The starting design is a 119-residue nanobody set against a cysteine-rich small domain protein from Ferroglobus; the target sequence may be just one domain of that protein. All structures and binding effects here are predictions, not measurements, and may be mistaken.

Target sequence: MREEALKDLVSAIFGMKKGECEYYPCHFEGQDCSLCFCPFYPCLYNAFGRLKNFKVWSCVECTWIHEKENVEKVVEYFSFVPVQKIAEMSWIELNKAFQKIVFGEEVWEEVNGVYSLLKMNEGLGSELIDVRIENYNVAEVRKINRVEEAKHVLTLYDPGLD

Starting nanobody: QVQLQESGGGLVQAGGSLRLSCAASGISFSNSILAWYRQTPGKQRERIAIINVKSNTKYVDSVKGRFTISRDDAKNTMYLQMNSLIPEDTAVYYCNLRILRDGELLDFWGRGTQVTVSS

Folding the sequences together gives this model.
Amino acid sequence: MREEALKDLVSAIFGMKKGECEYYPCHFEGQDCSLCFCPFYPCLYNAFGRLKNFKVWSCVECTWIHEKENVEKVVEYFSFVPVQKIAEMSWIELNKAFQKIVFGEEVWEEVNGVYSLLKMNEGLGSELIDVRIENYNVAEVRKINRVEEAKHVLTLYDPGLD
Amino acid sequence: QVQLQESGGGLVQAGGSLRLSCAASGISFSNSILAWYRQTPGKQRERIAIINVKSNTKYVDSVKGRFTISRDDAKNTMYLQMNSLIPEDTAVYYCNLRILRDGELLDFWGRGTQVTVSS
């Protein structure tokens, strides 16, 4: 999935048009399919996706990456970055780029030495969780009761979407 | 055979202007990302301006507001307008073309043109 996302992003940077994906139009008529393999997966932004079964990040309901205007923002941002550097970006670096593109600034914080998305997800969740990301995927999710218990990525979970 | 040829360099007084050009042969600028780099002796080559396939641009802070990159894909030529030049702009300026061909990222460079800004 990460390899396909990188391939699609690089093609888009150089003006190559991706054909319709197998599932077109999975969200809406006229959607952009250039970045169907989202370059920011798993973005952990609760307005765009959710944890399913406390295990897997799901973007099935995300339309943001299919809007032409937003695809253009993503492509422009990465068009100024050397392709080798894009390929080497860690999940944390991609997540910071995501925030710059969506919010115009990085909104993460460091909480007790841990990368925190509490500010990004403020008002979009009620339960504290600790998420371990491995190879651009959710590897482990733990419910925690205090911010000091986080070891990997501190964020909010919205049980109301399950 | 791909060739990039810079022109427009030379000697100029501080406060003056120059316009650099980079013409390509053997390849079209369509679907390419173009950049200007510069290098002073003893330092690494620095990207100072870049223009993407949609003509969006980005500059390093030291040239922002003074230099303007542009492209004319119909003429297969890229430009760098350099205004309010200062002695610190003295360098060899290189044209850079990046393009994706048949799934392969290709990277081409010009031979460079000297710009010298006297005080």
């Amino acid at each position: 999935m990460r390899e396909e996302a990188l391939k699609d992003l690089v093609s888009a940077i150089f003006g190559m048009k991706k054909g319709e994906c197998e599932y077109y139009p999975c969200h809406f008529e006229g959607q952009d399919c250039s970045l169907c393999f989202c370059p920011f997966y798993p973005c952990l932004y609760n307005a765009f996706g959710r944890l399913k079964n406390f295990k897997v990040w799901s973007c099935v309901e995300c339309t943001w990456i299919h809007e032409k205007e937003n695809v253009e923002k993503v492509v422009e941002y990465f068009s100024f970055v050397p392709v080798q550097k894009i390929a080497e970006m860690s999940w944390i670096e991609l997540n910071k780029a995501f925030q710059k593109i969506v919010f115009g600034e990085e909104v993460w914080e460091e909480v007790n030495g841990v990368y925190s998305l509490l500010k990004m997800n403020e008002g979009l969740g009620s339960e504290l969780i600790d998420v371990r990301i491995e190879n651009y995927n959710v590897a482990e999710v733990r419910k925690i009761n205090r911010v000091e218990e986080a070891k990997h990525v501190l964020t909010l979970y919205d049980p109301g979407l399950d | 055979q791909v060739q990039l040829q810079e022109s427009g360099g030379g000697l100029v007084q501080a406060g003056g202007s120059l316009r650099l050009s980079c013409a390509a042969s053997g390849i079209s600028f369509s679907n390419s990302i173009l950049a200007w780099y510069r290098q002073t002796p003893g330092k690494q080559r620095e990207r100072i301006a870049i223009i993407n396939v949609k003509s969006n641009t980005k500059y390093v802070d030291s040239v922002k507001g003074r230099f303007t990159i542009s492209r004319d894909d119909a003429k297969n030529t890229m430009y760098l307008q350099m205004n309010s030049l200062i002695p610190e702009d003295t360098a060899v300026y290189y044209c850079n073309l990046r393009i994706l061909r048949d799934g392969e990222l290709l990277d081409f460079w010009g031979r460079g043109t000297q710009v010298t800004v006297s005080s």

Residues are numbered sequentially along each chain, not by an antibody scheme. The nanobody sits on a largely helical surface, where its three binding loops, CDR1 to CDR3, meet two exposed phenylalanines. The target's Phe14 is covered by binder residues Ile33, Val53, Arg98, Leu100 and Leu105. The target's Phe80 lies against binder residues Ile50, Asn52 and Lys58, and its backbone takes a hydrogen bond from framework Arg47. Asn52 also hydrogen bonds to the target's Ser79.

Each candidate adds substitutions to the working design, the best one so far, and is compared with it.

## Positions 56, 100 and 105

Q: What does N56K/L100G/L105S do to the starting design?

A: By the model, this candidate is more likely to bind, and it becomes the working design. In CDR2, Lys56 rests against the target's Glu76 as Asn56 did, but brings a positive charge that may suit this acidic neighbor. In CDR3, Gly100 only grazes the target's Val10, Phe14 and Met16, which leucine covered. Ser105 keeps the target's Val83 but gives up Phe14, while binder Arg98 gains contact with the target's Pro82. The gain comes despite lost hydrophobic packing, and no single substitution can be credited.

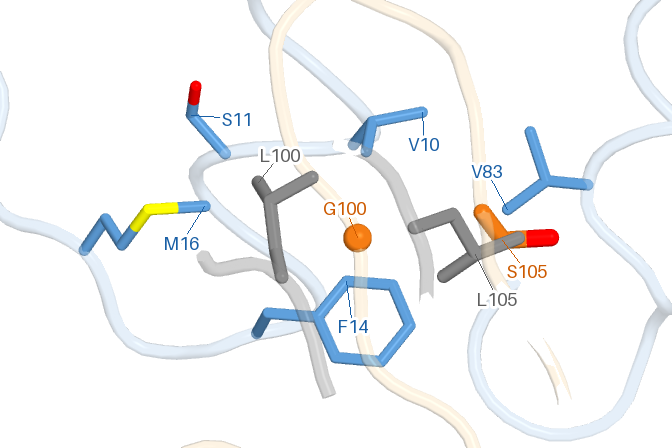
L100G and L105S near the target's Val10, Phe14, Met16 and Val83, with old side chains in gray, new ones in orange and target residues in blue. Here and below, any dashes link polar atoms that lie close in one sampled model; the text counts only contacts that most of the models share.

## Positions 52, 101 and 102

Q: How does N52D/R101Y/D102N fare?

A: It is predicted to be much less likely to bind and is set aside. The model cannot place it with confidence. Binder Asn52 in CDR2 was hydrogen bonded to the target's Ser79 and lay against Phe80, whereas CDR3 residues Arg101 and Asp102 only brushed the target. Aspartate lacks the amide's hydrogen bond donor and adds a negative charge, making N52D a plausible but unproven cause.

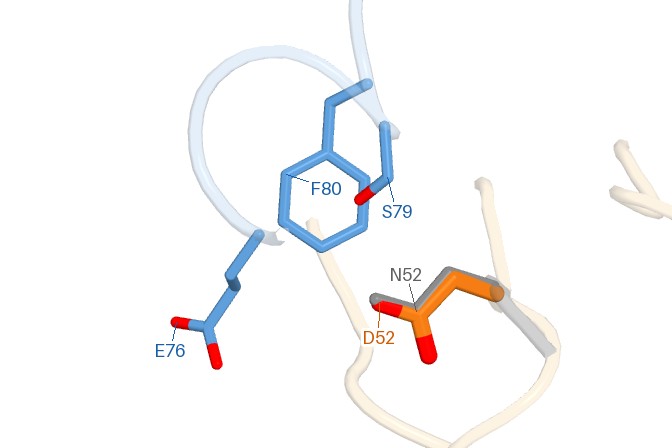
N52D, laid onto the earlier pose, beside the target's Glu76, Ser79 and Phe80.

## Positions 50, 56 and 57

Q: What happens with I50P/K56Y/T57I in CDR2?

A: Binding becomes far less likely, by the model, so the working design stands. Binder Ile50 had been pressed against the target's Phe80 and Lys56 against Glu76, with Thr57 at the fringe of Phe80. No reliable pose emerges to show new contacts. Proline may disturb the strand leading into the loop, and tyrosine removes a positive charge, but these effects cannot be separated.

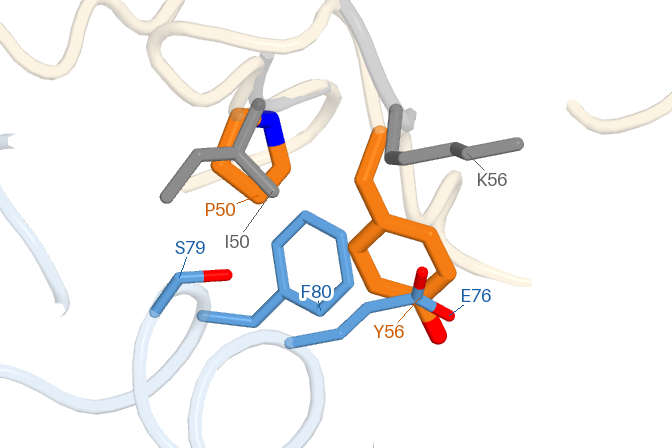
K56Y and I50P, laid onto the earlier pose, with the target's Glu76, Ser79 and Phe80.

## Position 98

Q: What is the effect of R98V alone?

A: The model finds this candidate more likely to bind, and R98V is carried forward. Binder Arg98 in CDR3 touched the target's Phe14 and Pro82; valine keeps only Phe14. A compact hydrophobic side chain probably suits the aromatic ring better than a long, charged one, and the Pro82 contact appears dispensable.

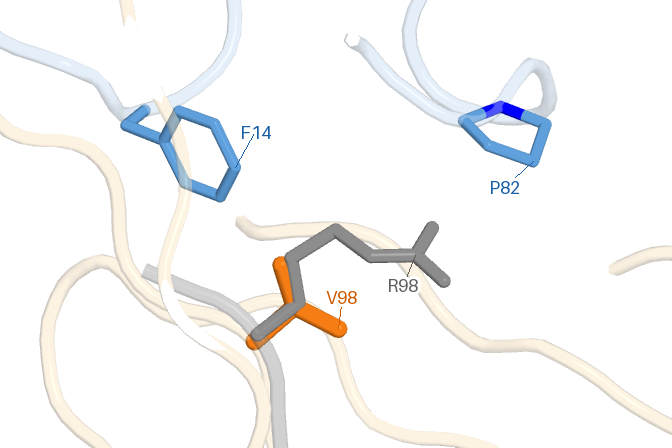
R98V next to the target's Phe14 and Pro82.

## Position 58

Q: How does the design respond to K58Y?

A: It becomes much less likely to bind, by the model, and Lys58 stays. This CDR2 lysine lay against the target's Phe80. Tyrosine reaches further, touching Glu72, Val75, Glu76, Ser79 and Phe80 and hydrogen bonding to Glu72. But the pose shifts: binder Asn52 loses its hydrogen bond to the target's Ser79, binder Ile33 trades Ser79 for Ile13, and binder Arg47 moves its hydrogen bond from the backbone of Phe80 to that of Ser79. The ring seems to win its own contacts at its neighbors' expense.

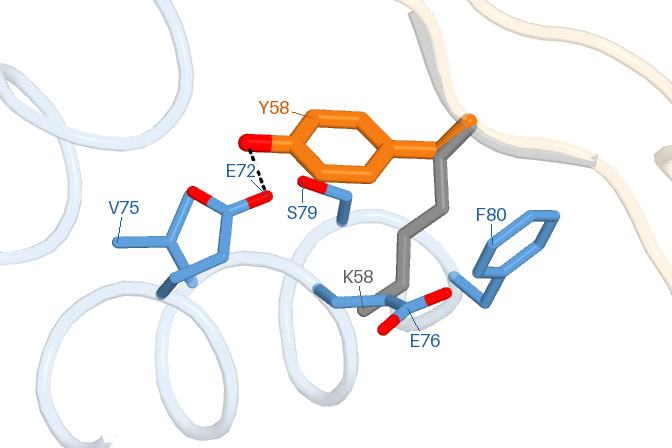
K58Y among the target's Glu72, Val75, Glu76, Ser79 and Phe80, with the old binder laid onto the new pose.

## Position 100

Q: What does G100L, a return to the starting residue, change?

A: The predicted chance of binding is about the same, and glycine is kept. Binder Gly100 only skims the target's Phe14 and Met16, while leucine settles against both and against Val10. Covering this hydrophobic patch brings no evident benefit, which suggests that the earlier gain owed more to the other substitutions made alongside L100G.

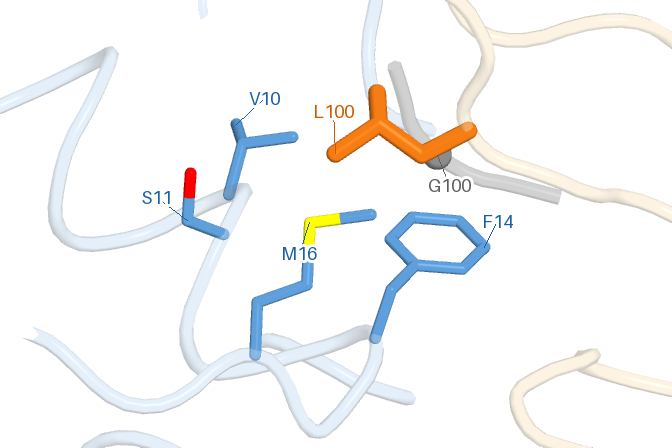
G100L facing the target's Val10, Ser11, Phe14 and Met16.

## Position 100 again

Q: And what of G100A?

A: By the model, alanine leaves the design far less likely to bind, so it is dropped. The pose shifts, and binder residue 100 leaves the edge of the target's Phe14 and Met16 to form a backbone-to-backbone hydrogen bond with Val83. Binder Ile33 swaps Phe14 and Ser79 for Phe80 and Val81, and binder Arg47 loses its hydrogen bond to Phe80. Simple crowding is an unlikely cause, since the larger leucine fits; the contacts do not explain why alanine moves the binder.

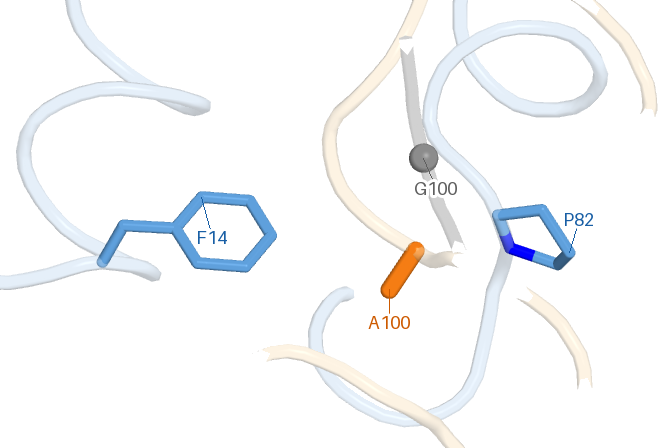
G100A with the target's Phe14 and Pro82, the old binder laid onto the new pose.

## Positions 52 and 98

Q: Where does N52Q/V98F lead?

A: This pair makes binding much less likely in the model and is not kept. There is no dependable pose. Glutamine retains the amide of binder Asn52 but extends it, possibly beyond the right reach for the target's Ser79. Phenylalanine adds considerable bulk where binder Val98 met the target's Phe14. Either could spoil the fit.

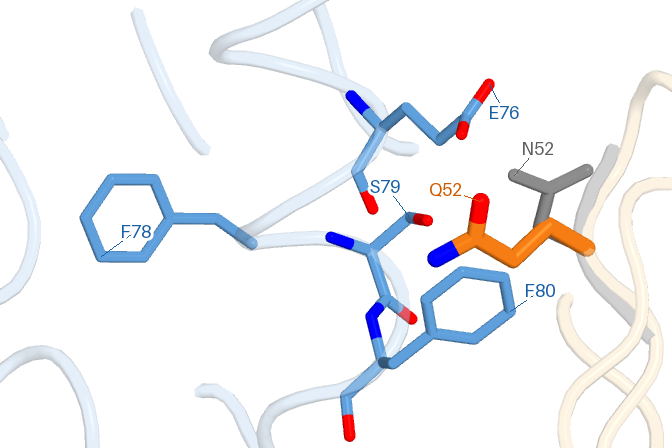
N52Q, laid onto the earlier pose, near the target's Glu76, Phe78, Ser79 and Phe80.

## Position 56

Q: What does K56F do?

A: The candidate is less likely to bind, by the model, and lysine remains. Both side chains rest against the target's Glu76 from CDR2, so the partner is unchanged. The likely difference is chemical: lysine complements the glutamate's charge, while phenylalanine puts a nonpolar ring beside it.

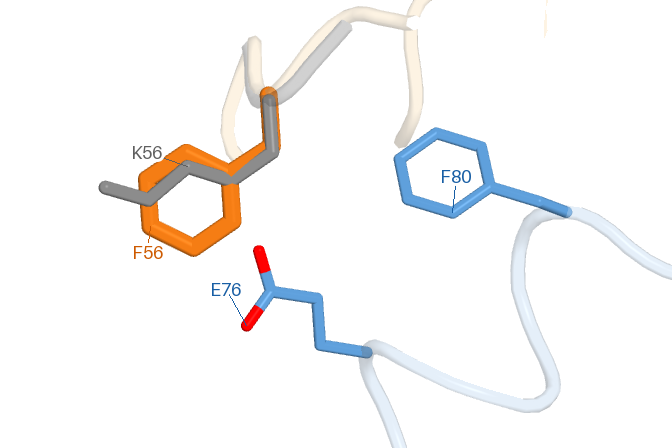
K56F alongside the target's Glu76 and Phe80.

## Positions 29 and 100

Q: How does F29I/G100L compare?

A: The model rates it about as likely to bind, and the working design is unchanged. Binder residue 29 in CDR1 has no lasting target contact as either phenylalanine or isoleucine. Leu100 again covers the target's Val10, Phe14 and Met16. The result matches G100L alone, so F29I appears neutral.

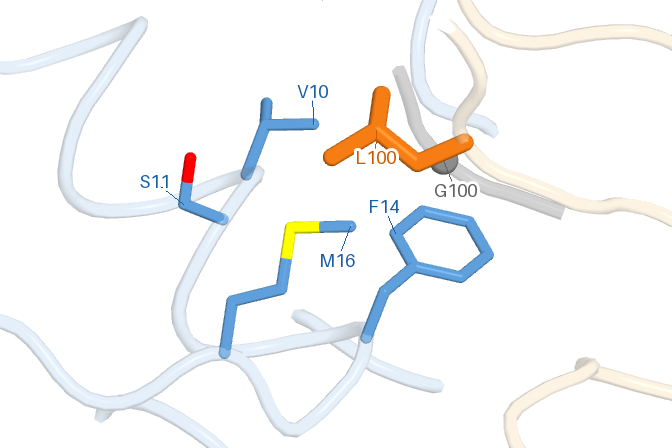
G100L against the target's Val10, Ser11, Phe14 and Met16.

## Positions 33 and 52

Q: What follows from I33L/N52E?

A: The design is modelled as far less likely to bind, and neither substitution is retained. Its placement on the target is uncertain. Binder Ile33 in CDR1 spanned the target's Phe14 and Ser79, and leucine's different branching may fit that gap poorly. Glu52 replaces the neutral amide at Ser79 with a longer, acidic side chain. Every candidate that replaces Asn52 has fared badly, though always with other substitutions present.

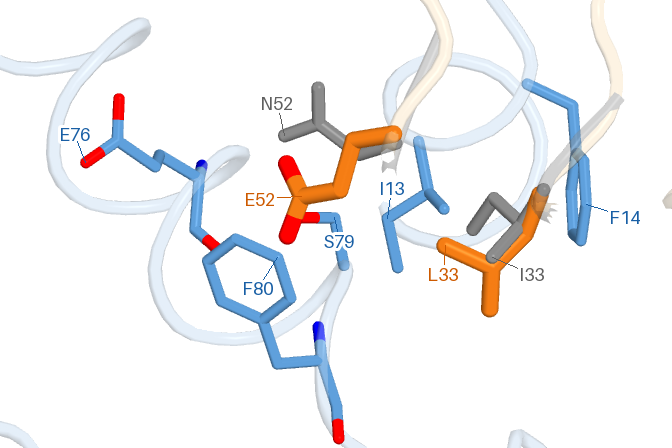
N52E and I33L, laid onto the earlier pose, with the target's Ile13, Phe14, Glu76, Ser79 and Phe80.

## Positions 58 and 100

Q: What happens when the substitutions are K58Y/G100I?

A: Predicted binding is much less likely, and the candidate is discarded. Binder Ile100 contacts the target's Val10 and Phe14, while Tyr58 again spreads from Phe80 to Glu72. The pose shifts as it did with K58Y alone, costing the Asn52 bond to the target's Ser79 and the Arg47 bond to Phe80. Tyrosine is probably enough to explain the loss, so little can be said about isoleucine.

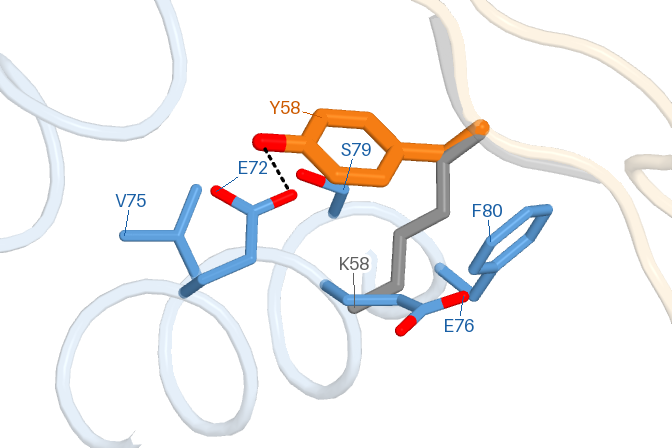
K58Y beside the target's Glu72, Val75, Glu76, Ser79 and Phe80, with the old binder laid onto the new pose.

## Positions 30 and 104

Q: What is the outcome of S30I/E104L?

A: By the model, the pair makes the design more likely to bind, and both join the working design. Binder residue 30 in CDR1 has no consistent target contact before or after. Residue 104 in CDR3 only brushes the target's Val10 and Val83, whether glutamate or leucine. Removing a charge near these valines might help, but the contacts do not account for the gain or show which substitution matters.

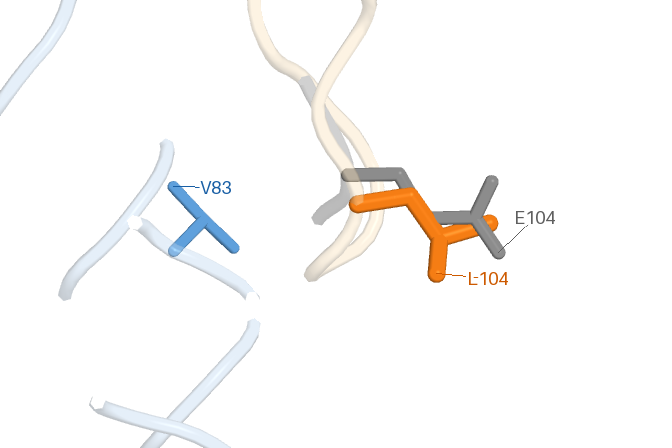
E104L near the target's Val83.

## Positions 57, 98 and 103

Q: How does T57S/V98P/G103D turn out?

A: It is far less likely to bind, according to the model, and is not adopted. The binder takes a different pose. Its Ser57 stays at the margin of the target's Phe80, but Pro98 meets Pro82 instead of Phe14. Asp103 loses the light contacts that glycine made with the target's Leu6, Lys7, Val10 and Val83. Adding a proline and removing a glycine could each reshape CDR3.

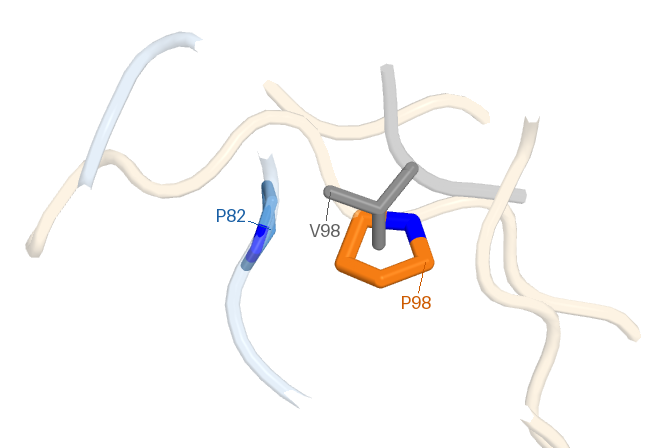
V98P by the target's Pro82, with the old binder laid onto the new pose.

## Position 100 revisited

Q: What does G100Y bring?

A: The model judges it less likely to bind, so glycine stays. Binder Tyr100 lies against the target's Val10, Phe14 and Met16, which glycine hardly reaches. Leucine made the same contacts without penalty, so tyrosine's ring shape or hydroxyl may suit this patch less well.

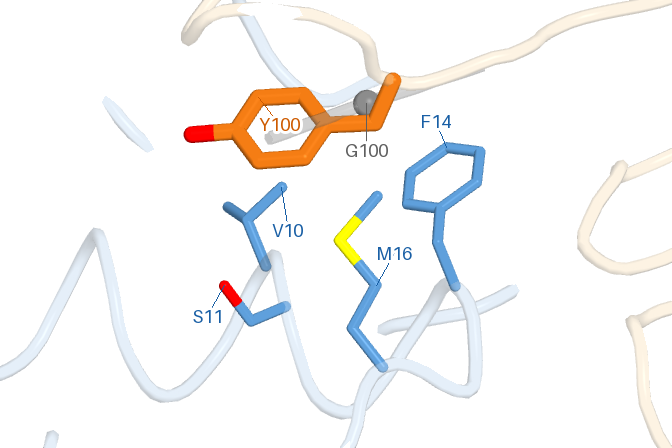
G100Y over the target's Val10, Ser11, Phe14 and Met16.

## The resulting design

The best design overall carries S30I/N56K/R98V/L100G/E104L/L105S. By the model, it is far more likely to bind than the starting design, and its interface is predicted with confidence.

Final nanobody: QVQLQESGGGLVQAGGSLRLSCAASGISFINSILAWYRQTPGKQRERIAIINVKSKTKYVDSVKGRFTISRDDAKNTMYLQMNSLIPEDTAVYYCNLVIGRDGLSLDFWGRGTQVTVSS

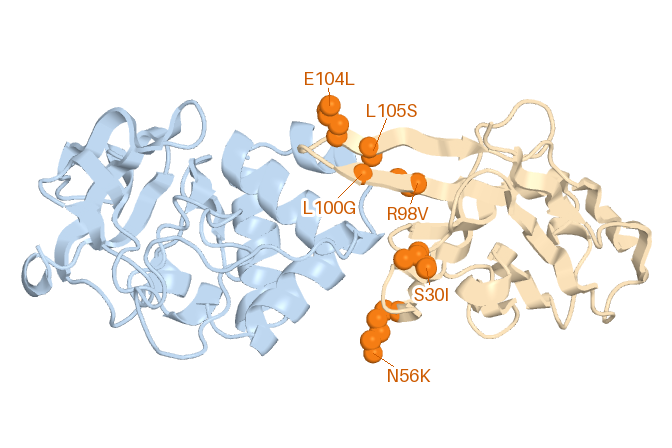
The whole final complex, with the target in pale blue, the binder in pale orange and side chains that differ from the start as orange spheres.

## What this target wants

The predictions favor compact hydrophobic side chains around the target's Phe14, supplied by binder Ile33, Val53 and Val98. At the target's Ser79 and Phe80, they favor keeping binder Ile50 and Lys58 for packing, with hydrogen bonds from the short amide of Asn52 and from Arg47. Positive residues appear to suit the target's acidic edge: binder Lys56 lies against Glu76, and Lys54 forms a salt bridge with Glu72 in the final model. A small serine at binder position 105 suffices against the target's Val83, and position 100 accepts glycine or leucine.

The predictions disfavor tyrosine at binder position 58, phenylalanine at 56, and alanine or tyrosine at 100. Replacing Asn52 or introducing proline at 50 or 98 also looks risky, though those changes appear only in combinations. Throughout, preserving the pose around the target's Phe14, Ser79 and Phe80 seems to matter more than adding contacts.